A binder for the chosen site on bacterial hypoxanthine phosphoribosyltransferase faced a mixed surface, where leucine, proline and aromatic side chains lay among charged residues and exposed backbone. Nonpolar groups gain from being covered, whereas polar groups must be compensated for any water they lose, and a 63-residue minibinder had to reconcile the two. All structures and binding effects described here were computed, and none has been tested by experiment.

The target sequence was: MKSPELQKFELLLPQDKIAQAIKRLGKQISRDYKNREPIMIGILKGCIVFMADLIRNISIPIEVEFISATSYSNGQTRDEKVDMYGGPDTPLAGRHLLIVEGVVDSGRTAQTIIKQLKKQEPASIEIVTLLDKSKCRQVDIDIKYRGFDVGDDFVIGFGLDESQKYRNLPFIGKVINE

The starting binder was: MKFRLVNELKDENGEVRVYQFVDEKGHEYFYETKTKEVYAMNPLSDEEYEEVKRGIEEIIAQL

Predicted complex (target, then binder):
Amino acid sequence: MKSPELQKFELLLPQDKIAQAIKRLGKQISRDYKNREPIMIGILKGCIVFMADLIRNISIPIEVEFISATSYSNGQTRDEKVDMYGGPDTPLAGRHLLIVEGVVDSGRTAQTIIKQLKKQEPASIEIVTLLDKSKCRQVDIDIKYRGFDVGDDFVIGFGLDESQKYRNLPFIGKVINE
Amino acid sequence: MKFRLVNELKDENGEVRVYQFVDEKGHEYFYETKTKEVYAMNPLSDEEYEEVKRGIEEIIAQL
């Protein structure tokens, strides 16, 4: 019996280029949030590697929180539901929030999270993402900090997965379609 | 154990940064050229890791 057809990957971003971008983003955030003590809110699971590296490149005081978000639709409503687990234990009123994502594509999860966090009247909410798949956008959101603008390719590595695989790869690859 | 080279993941200068391999059971492996680390997509004992790394490096040496 022949081996199953194996999925091939192309190198999109090597580890050293990712590290350079994260250093740049950390420096920008450190400058822009001086004296604001931002709360970095990582969106699990895809943020895990990016978040860990990013915060070690931020030279100002920060707090760290995480949210797990799962979206679904029953097909009968206009509103998508996002189930959120974890999240901030600290009061958010008057605080400066930075949502940290590994990749943003449609933007629907980020939009839902922003709407929920706004109910607590923070002073600001901004998004930092390692990868922006801007061609996949379906909602109007602002991304203030981005590492790379990438196309619509399916990506893996550096915390990003396919069926929970590849998250631990130190680079970002893209799936090659045959 | 036999390994088959699936792909060479090259940077913008044409230099291979990652080798993608598969074994005869369909298990996937990624070899990072700068660190010489193997990333296995299946569990390996310490002894199996060293066996896999040596086998992959022997193939790479013949390319």

Each round altered the best design so far, called the incumbent, and was judged against it.

The first round changed Glu28 to Val in the binder's third strand. The glutamate had formed a salt bridge with the target's Lys165, and had both hydrogen-bonded to and rested against its Tyr166. Predicted affinity was lower. Valine only grazed target Leu6, and several contacts elsewhere lapsed, including a hydrogen bond from binder Gln20 to the backbone of target Phe9. A short hydrocarbon probably could not stand in for a carboxylate with two polar partners.

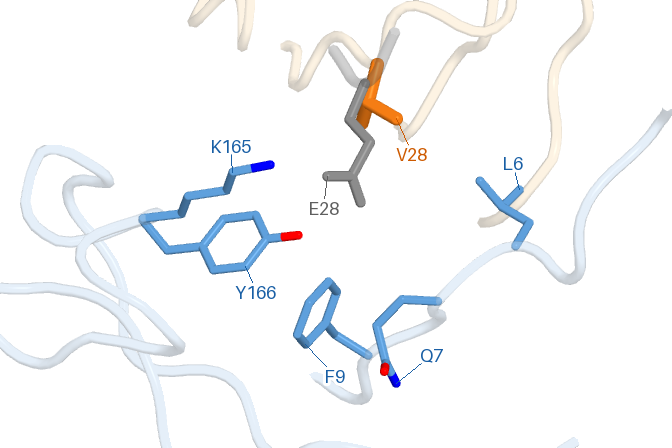
Glu28 to Val near target Lys165, Tyr166 and Leu6, with the old side chain gray, the new one orange and target residues blue. Throughout, dashed lines are the polar contacts of just the one model drawn; the text counts only contacts that most of the models share.

Round two changed Leu9 to Thr in the first strand, where leucine had nestled among the target's Phe9, Glu10, Leu11 and Phe171. The modelled interface deteriorated sharply, and the binder could no longer be placed reliably. Threonine is shorter and carries a hydroxyl, so it presumably filled this largely nonpolar patch poorly.

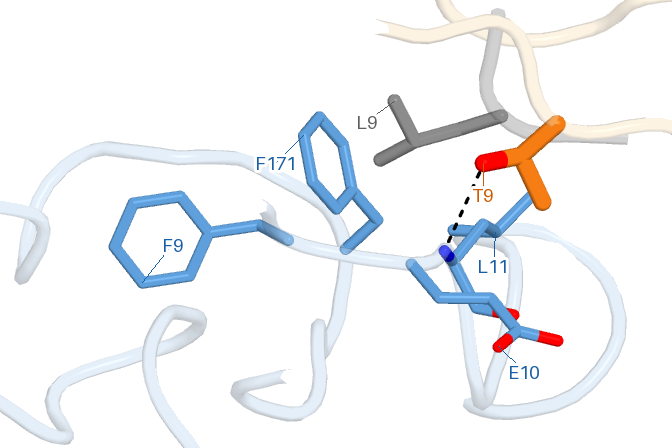
Leu9 to Thr beside target Phe9, Glu10, Leu11 and Phe171.

Round three made two loop replacements, Glu12 to Trp and Met41 to Trp. Glu12 had paired with the target's Lys17, and Met41 had lain against its Tyr166. Together they were predicted to be very harmful, and the binding geometry became uncertain. The lost charge, the bulk of two indole rings, or both could have been responsible.

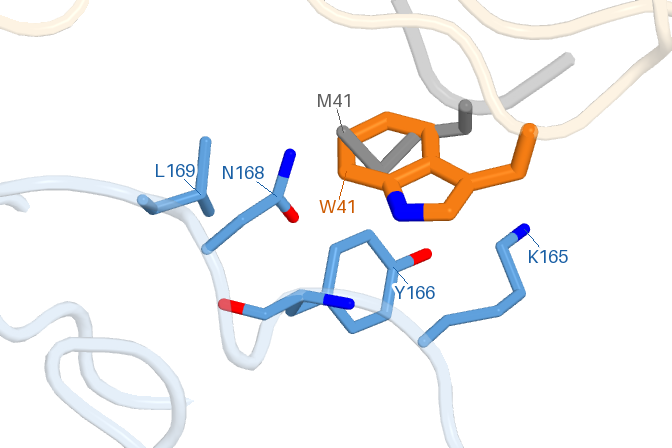
Met41 to Trp near target Lys165, Tyr166, Asn168 and Leu169.

Round four tried Glu28 to Tyr, again replacing the partner of target Lys165 and Tyr166. This was expected to hurt binding. The tyrosine lay against target Leu6 and Gln7 and hydrogen-bonded to the Gln7 backbone, but the glutamate's interactions vanished, as did the bond from binder Gln20 to target Phe9. With a small and a large neutral residue both falling short, the acidic group seemed to be what this position needed.

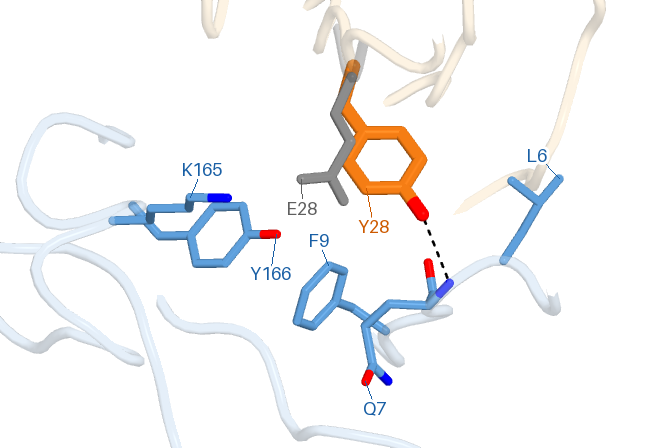
Glu28 to Tyr among target Leu6, Gln7, Phe9, Lys165 and Tyr166.

Round five combined Glu12 to Asp with two second-strand replacements, Gln20 to Trp and Val22 to Lys. The original residues had, respectively, paired with target Lys17, bonded to the backbone of target Gln7 and Phe9, and touched target Leu6. Predicted affinity fell steeply, and no dependable arrangement of the complex emerged. A shorter acid, a bulky ring and a charge beside a leucine were all plausible liabilities, but their effects could not be separated.

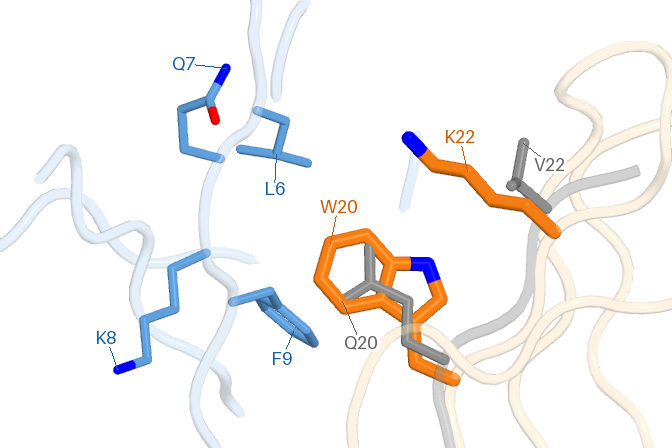
Gln20 to Trp and Val22 to Lys alongside target Leu6, Gln7, Lys8 and Phe9.

In round six, Leu9 to Met, at the patch around target Phe9, Leu11 and Phe171, accompanied Lys34 to Arg, in a loop that formed a salt bridge with target Asp16. The modelled interface improved, and this variant became the incumbent. Methionine kept the three hydrophobic partners without touching target Glu10, arginine kept the salt bridge, and binder Gln20 lost its bond to target Phe9. The contacts alone did not explain the gain. A flexible methionine may have fitted better, or arginine's broad guanidinium group may have suited the aspartate.

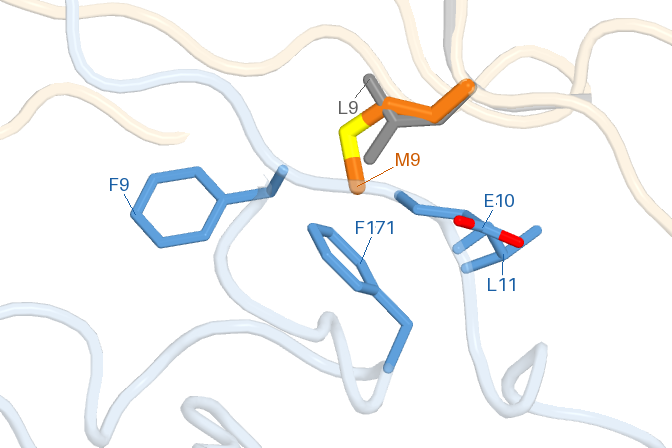
Leu9 to Met against target Phe9, Glu10, Leu11 and Phe171.

Round seven introduced Lys10 to Leu, Arg17 to Ala and Arg34 to Ile. Lys10 had only brushed target Leu11, Arg17 in the second strand had leaned on that leucine, and both arginines had paired with target Asp16. The combination was predicted to be harmful. Leu10 and Ala17 hardly reached target Leu11, and Ile34 found no lasting partner. Although binder Gln20 recovered its bond to target Phe9, the aspartate had lost both its counter-charges, which was the likeliest cause.

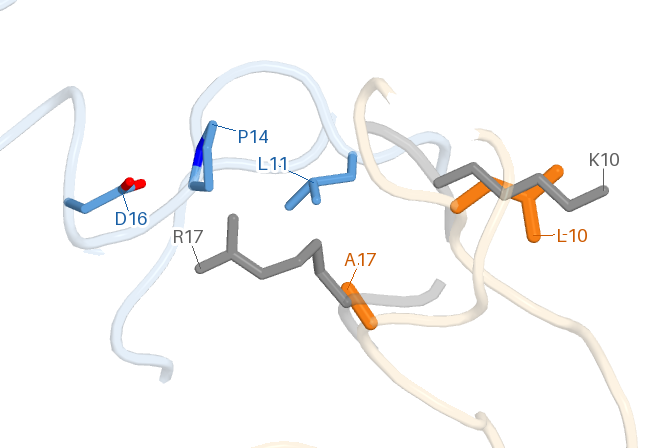
Arg17 to Ala and Lys10 to Leu near target Leu11, Pro14 and Asp16.

Round eight paired Gln20 to Tyr with Val52 to Ile. The glutamine had bonded to the backbone of target Gln7, while Val52, in the binder's helix, had no persistent contact with the target. Predicted affinity was essentially unchanged, so the incumbent stayed. Tyr20 settled against target Phe9, binder Met9 picked up target Glu10, and Ile52 remained out of contact. Aromatic packing may have roughly repaid the lost hydrogen bond.

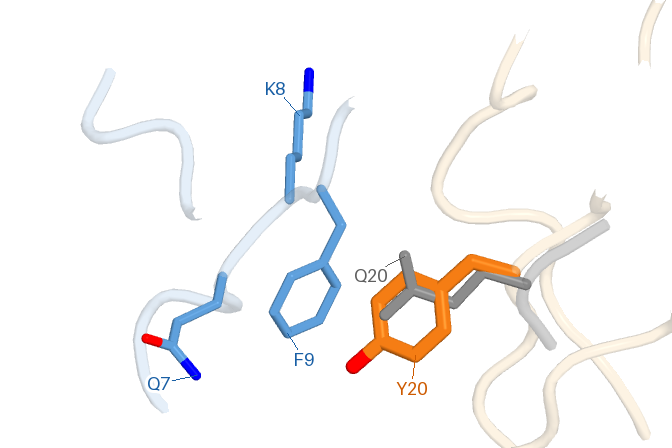
Gln20 to Tyr beside target Gln7, Lys8 and Phe9.

Round nine changed Glu12 to Met and Glu32 to Asp. The former had been the partner of target Lys17, and the latter, in the third strand, had just reached target Pro170. The modelled interface deteriorated. Met12 held no stable contact, and Asp32 merely skimmed target Gln15 and Pro170. Loss of the salt bridge was the most evident explanation, though the aspartate may have contributed.

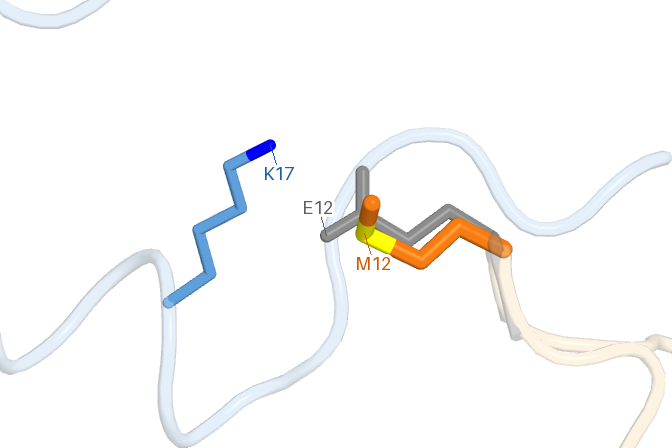
Glu12 to Met, shown with target Lys17.

Round ten brought Val6 to Asp, Met9 to Ile and Tyr39 to Val. Val6 in the first strand had touched target Lys8, Met9 had occupied the hydrophobic patch, and Tyr39 in the fourth strand had covered target Leu169 and Pro170. These replacements were expected to hurt badly, and the model offered no trustworthy placement. Isoleucine branches next to the backbone, as the earlier threonine did, which might have been awkward here. Removing the tyrosine ring or putting aspartate in a strand could equally have done the damage.

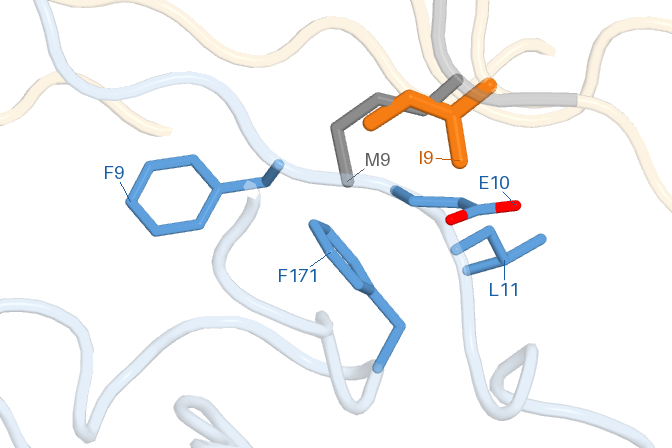
Met9 to Ile by target Phe9, Glu10, Leu11 and Phe171.

Round eleven returned Met9 to Leu and added Lys2 to Thr and Met41 to Gln. Met9 had contacted target Phe9, Leu11 and Phe171, Met41 had contacted target Tyr166, and Lys2 had no regular partner. Predicted affinity dropped. Each new residue had the same partners as its predecessor, so the contacts gave no explanation. The result was compatible with a preference for methionine at position 9, but also with a polar amide suiting the target's tyrosine ring less well.

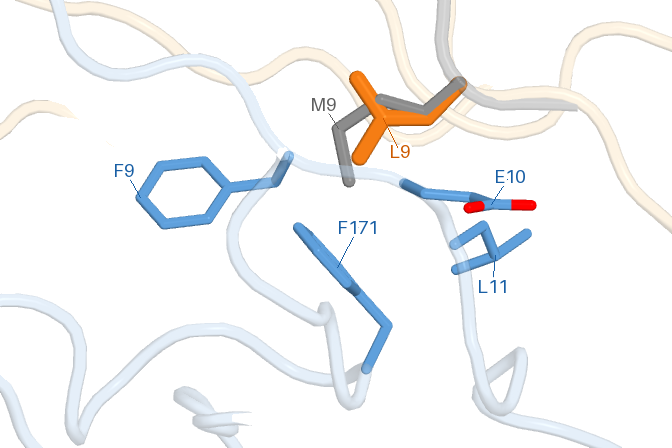
Met9 to Leu next to target Phe9, Glu10, Leu11 and Phe171.

Round twelve changed Glu12 to Phe and Phe30 to Val. Glu12 had paired with target Lys17, while Phe30 in the third strand had spanned the target's Phe9, Tyr166, Leu169 and Phe171. A large deterioration of the modelled interface followed. Phe12 engaged nothing consistently, and Val30 reached only Leu169 and Phe171. New contacts from binder Met9 and Gln20 apparently could not offset the loss of a salt bridge and two aromatic contacts.

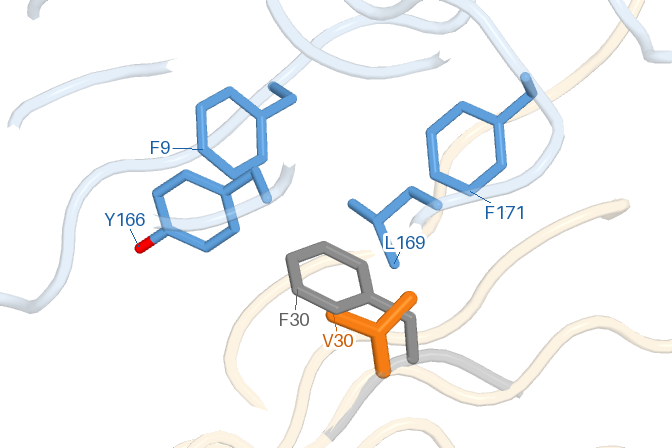
Phe30 to Val amid target Phe9, Tyr166, Leu169 and Phe171.

Round thirteen combined Glu28 to Ala, Phe30 to Met and Tyr39 to Arg. These residues had engaged, in turn, the target's Lys165 and Tyr166, its cluster around Phe9 and Phe171, and its Leu169 and Pro170. The set was predicted to be severely harmful, leaving the binder's position in doubt. It removed a useful carboxylate and two rings while bringing a charge toward nonpolar surface, so several causes may have acted together.

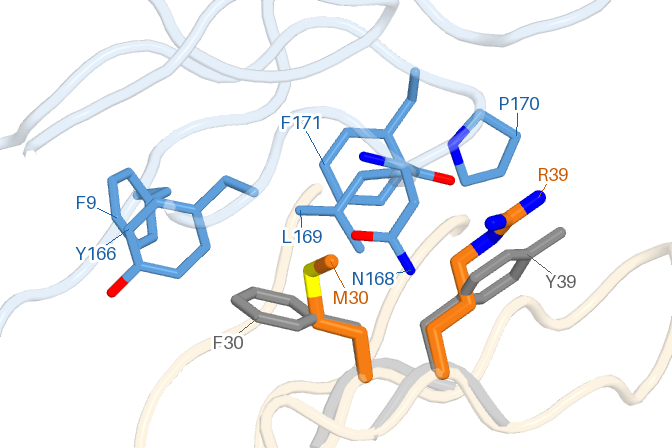
Tyr39 to Arg and Phe30 to Met, overlaid on the incumbent's pose, near target Phe9, Tyr166, Leu169 and Pro170.

Round fourteen revisited Gln20 to Tyr, now with Phe3 to Leu and Arg4 to Gln in the first strand. Gln20 had bonded to the backbone of target Gln7, Arg4 had grazed target Leu6, and Phe3 had made no sustained contact. Predicted affinity was higher, and all three replacements were carried forward. Tyr20 again lay against target Phe9, Leu3 and Gln4 remained as peripheral as their predecessors, and binder Val6 lost touch with target Lys8. Because the same tyrosine had brought no net gain alongside Ile52, it could not be credited alone. Its companions may have acted indirectly, through the binder's own sheet.

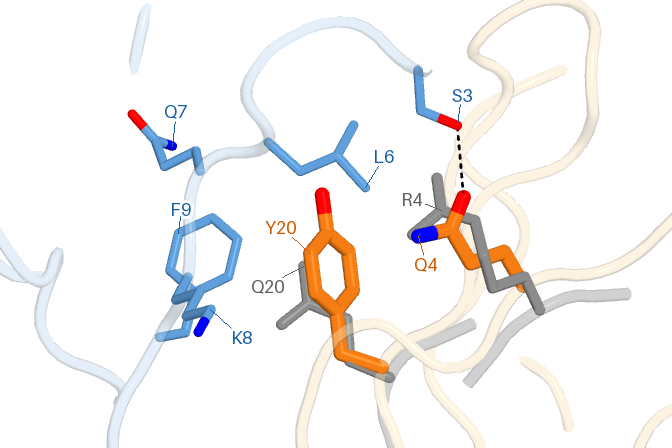
Gln20 to Tyr and Arg4 to Gln near target Leu6, Gln7, Lys8 and Phe9.

Round fifteen changed Glu32 to Met, at a position in only glancing contact with target Pro170. The replacement was expected to help, and it was kept. Methionine rested against both Pro170 and Phe171 of the target, and binder Tyr39 gained contact with target Asn168. Unlike Glu12 and Glu28, this glutamate had formed no salt bridge, so exchanging it probably extended the hydrophobic interface at little cost.

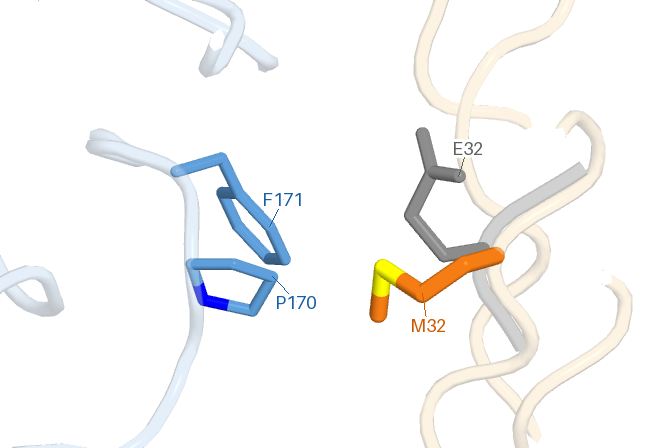
Glu32 to Met beside target Pro170 and Phe171.

That variant was the best overall, with a confidently modelled interface and predicted binding far better than at the start. It carried Leu3, Gln4, Met9, Tyr20, Met32 and Arg34.

Its sequence was: MKLQLVNEMKDENGEVRVYYFVDEKGHEYFYMTRTKEVYAMNPLSDEEYEEVKRGIEEIIAQL

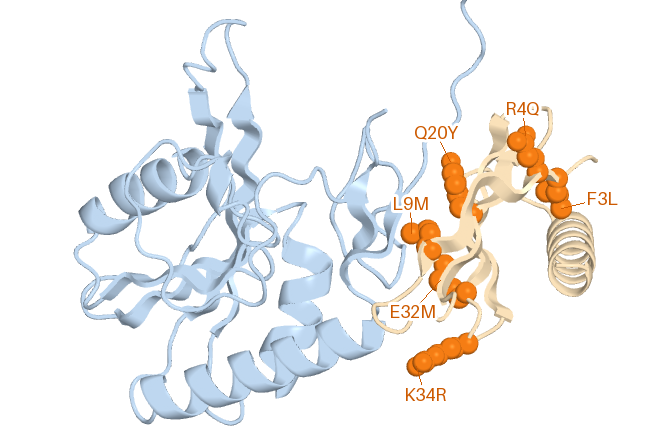
The final complex, with the target pale blue, the binder pale orange and the side chains that differ from the start as orange spheres.

The predictions favored a hydrophobic center on the binder's sheet. Methionine or leucine at position 9 covered the target's Phe9, Leu11 and Phe171, and Met32 covered its Pro170 and Phe171. The rings of Phe30 and Tyr39 spanned the surface from target Tyr166 to Phe171, with Met41 against Tyr166, although these three were changed only in combinations. Position 20 accepted glutamine or tyrosine, and Asn7 hydrogen-bonded to the backbone of target Phe9 in both the starting and final models.

Around that center, the models favored complementary charges: binder Glu28 for target Lys165 and Tyr166, binder Glu12 for target Lys17, and binder Arg17 for target Asp16. Arg34 was less certain, since its salt bridge was absent from the final model. The predictions argued against threonine at position 9, against shrinking the central aromatic residues, and against trading paired charges for neutral side chains. The clearest modelled gain from a single replacement came where a charge without a salt bridge gave way to a nonpolar side chain that reached the target's hydrophobic surface.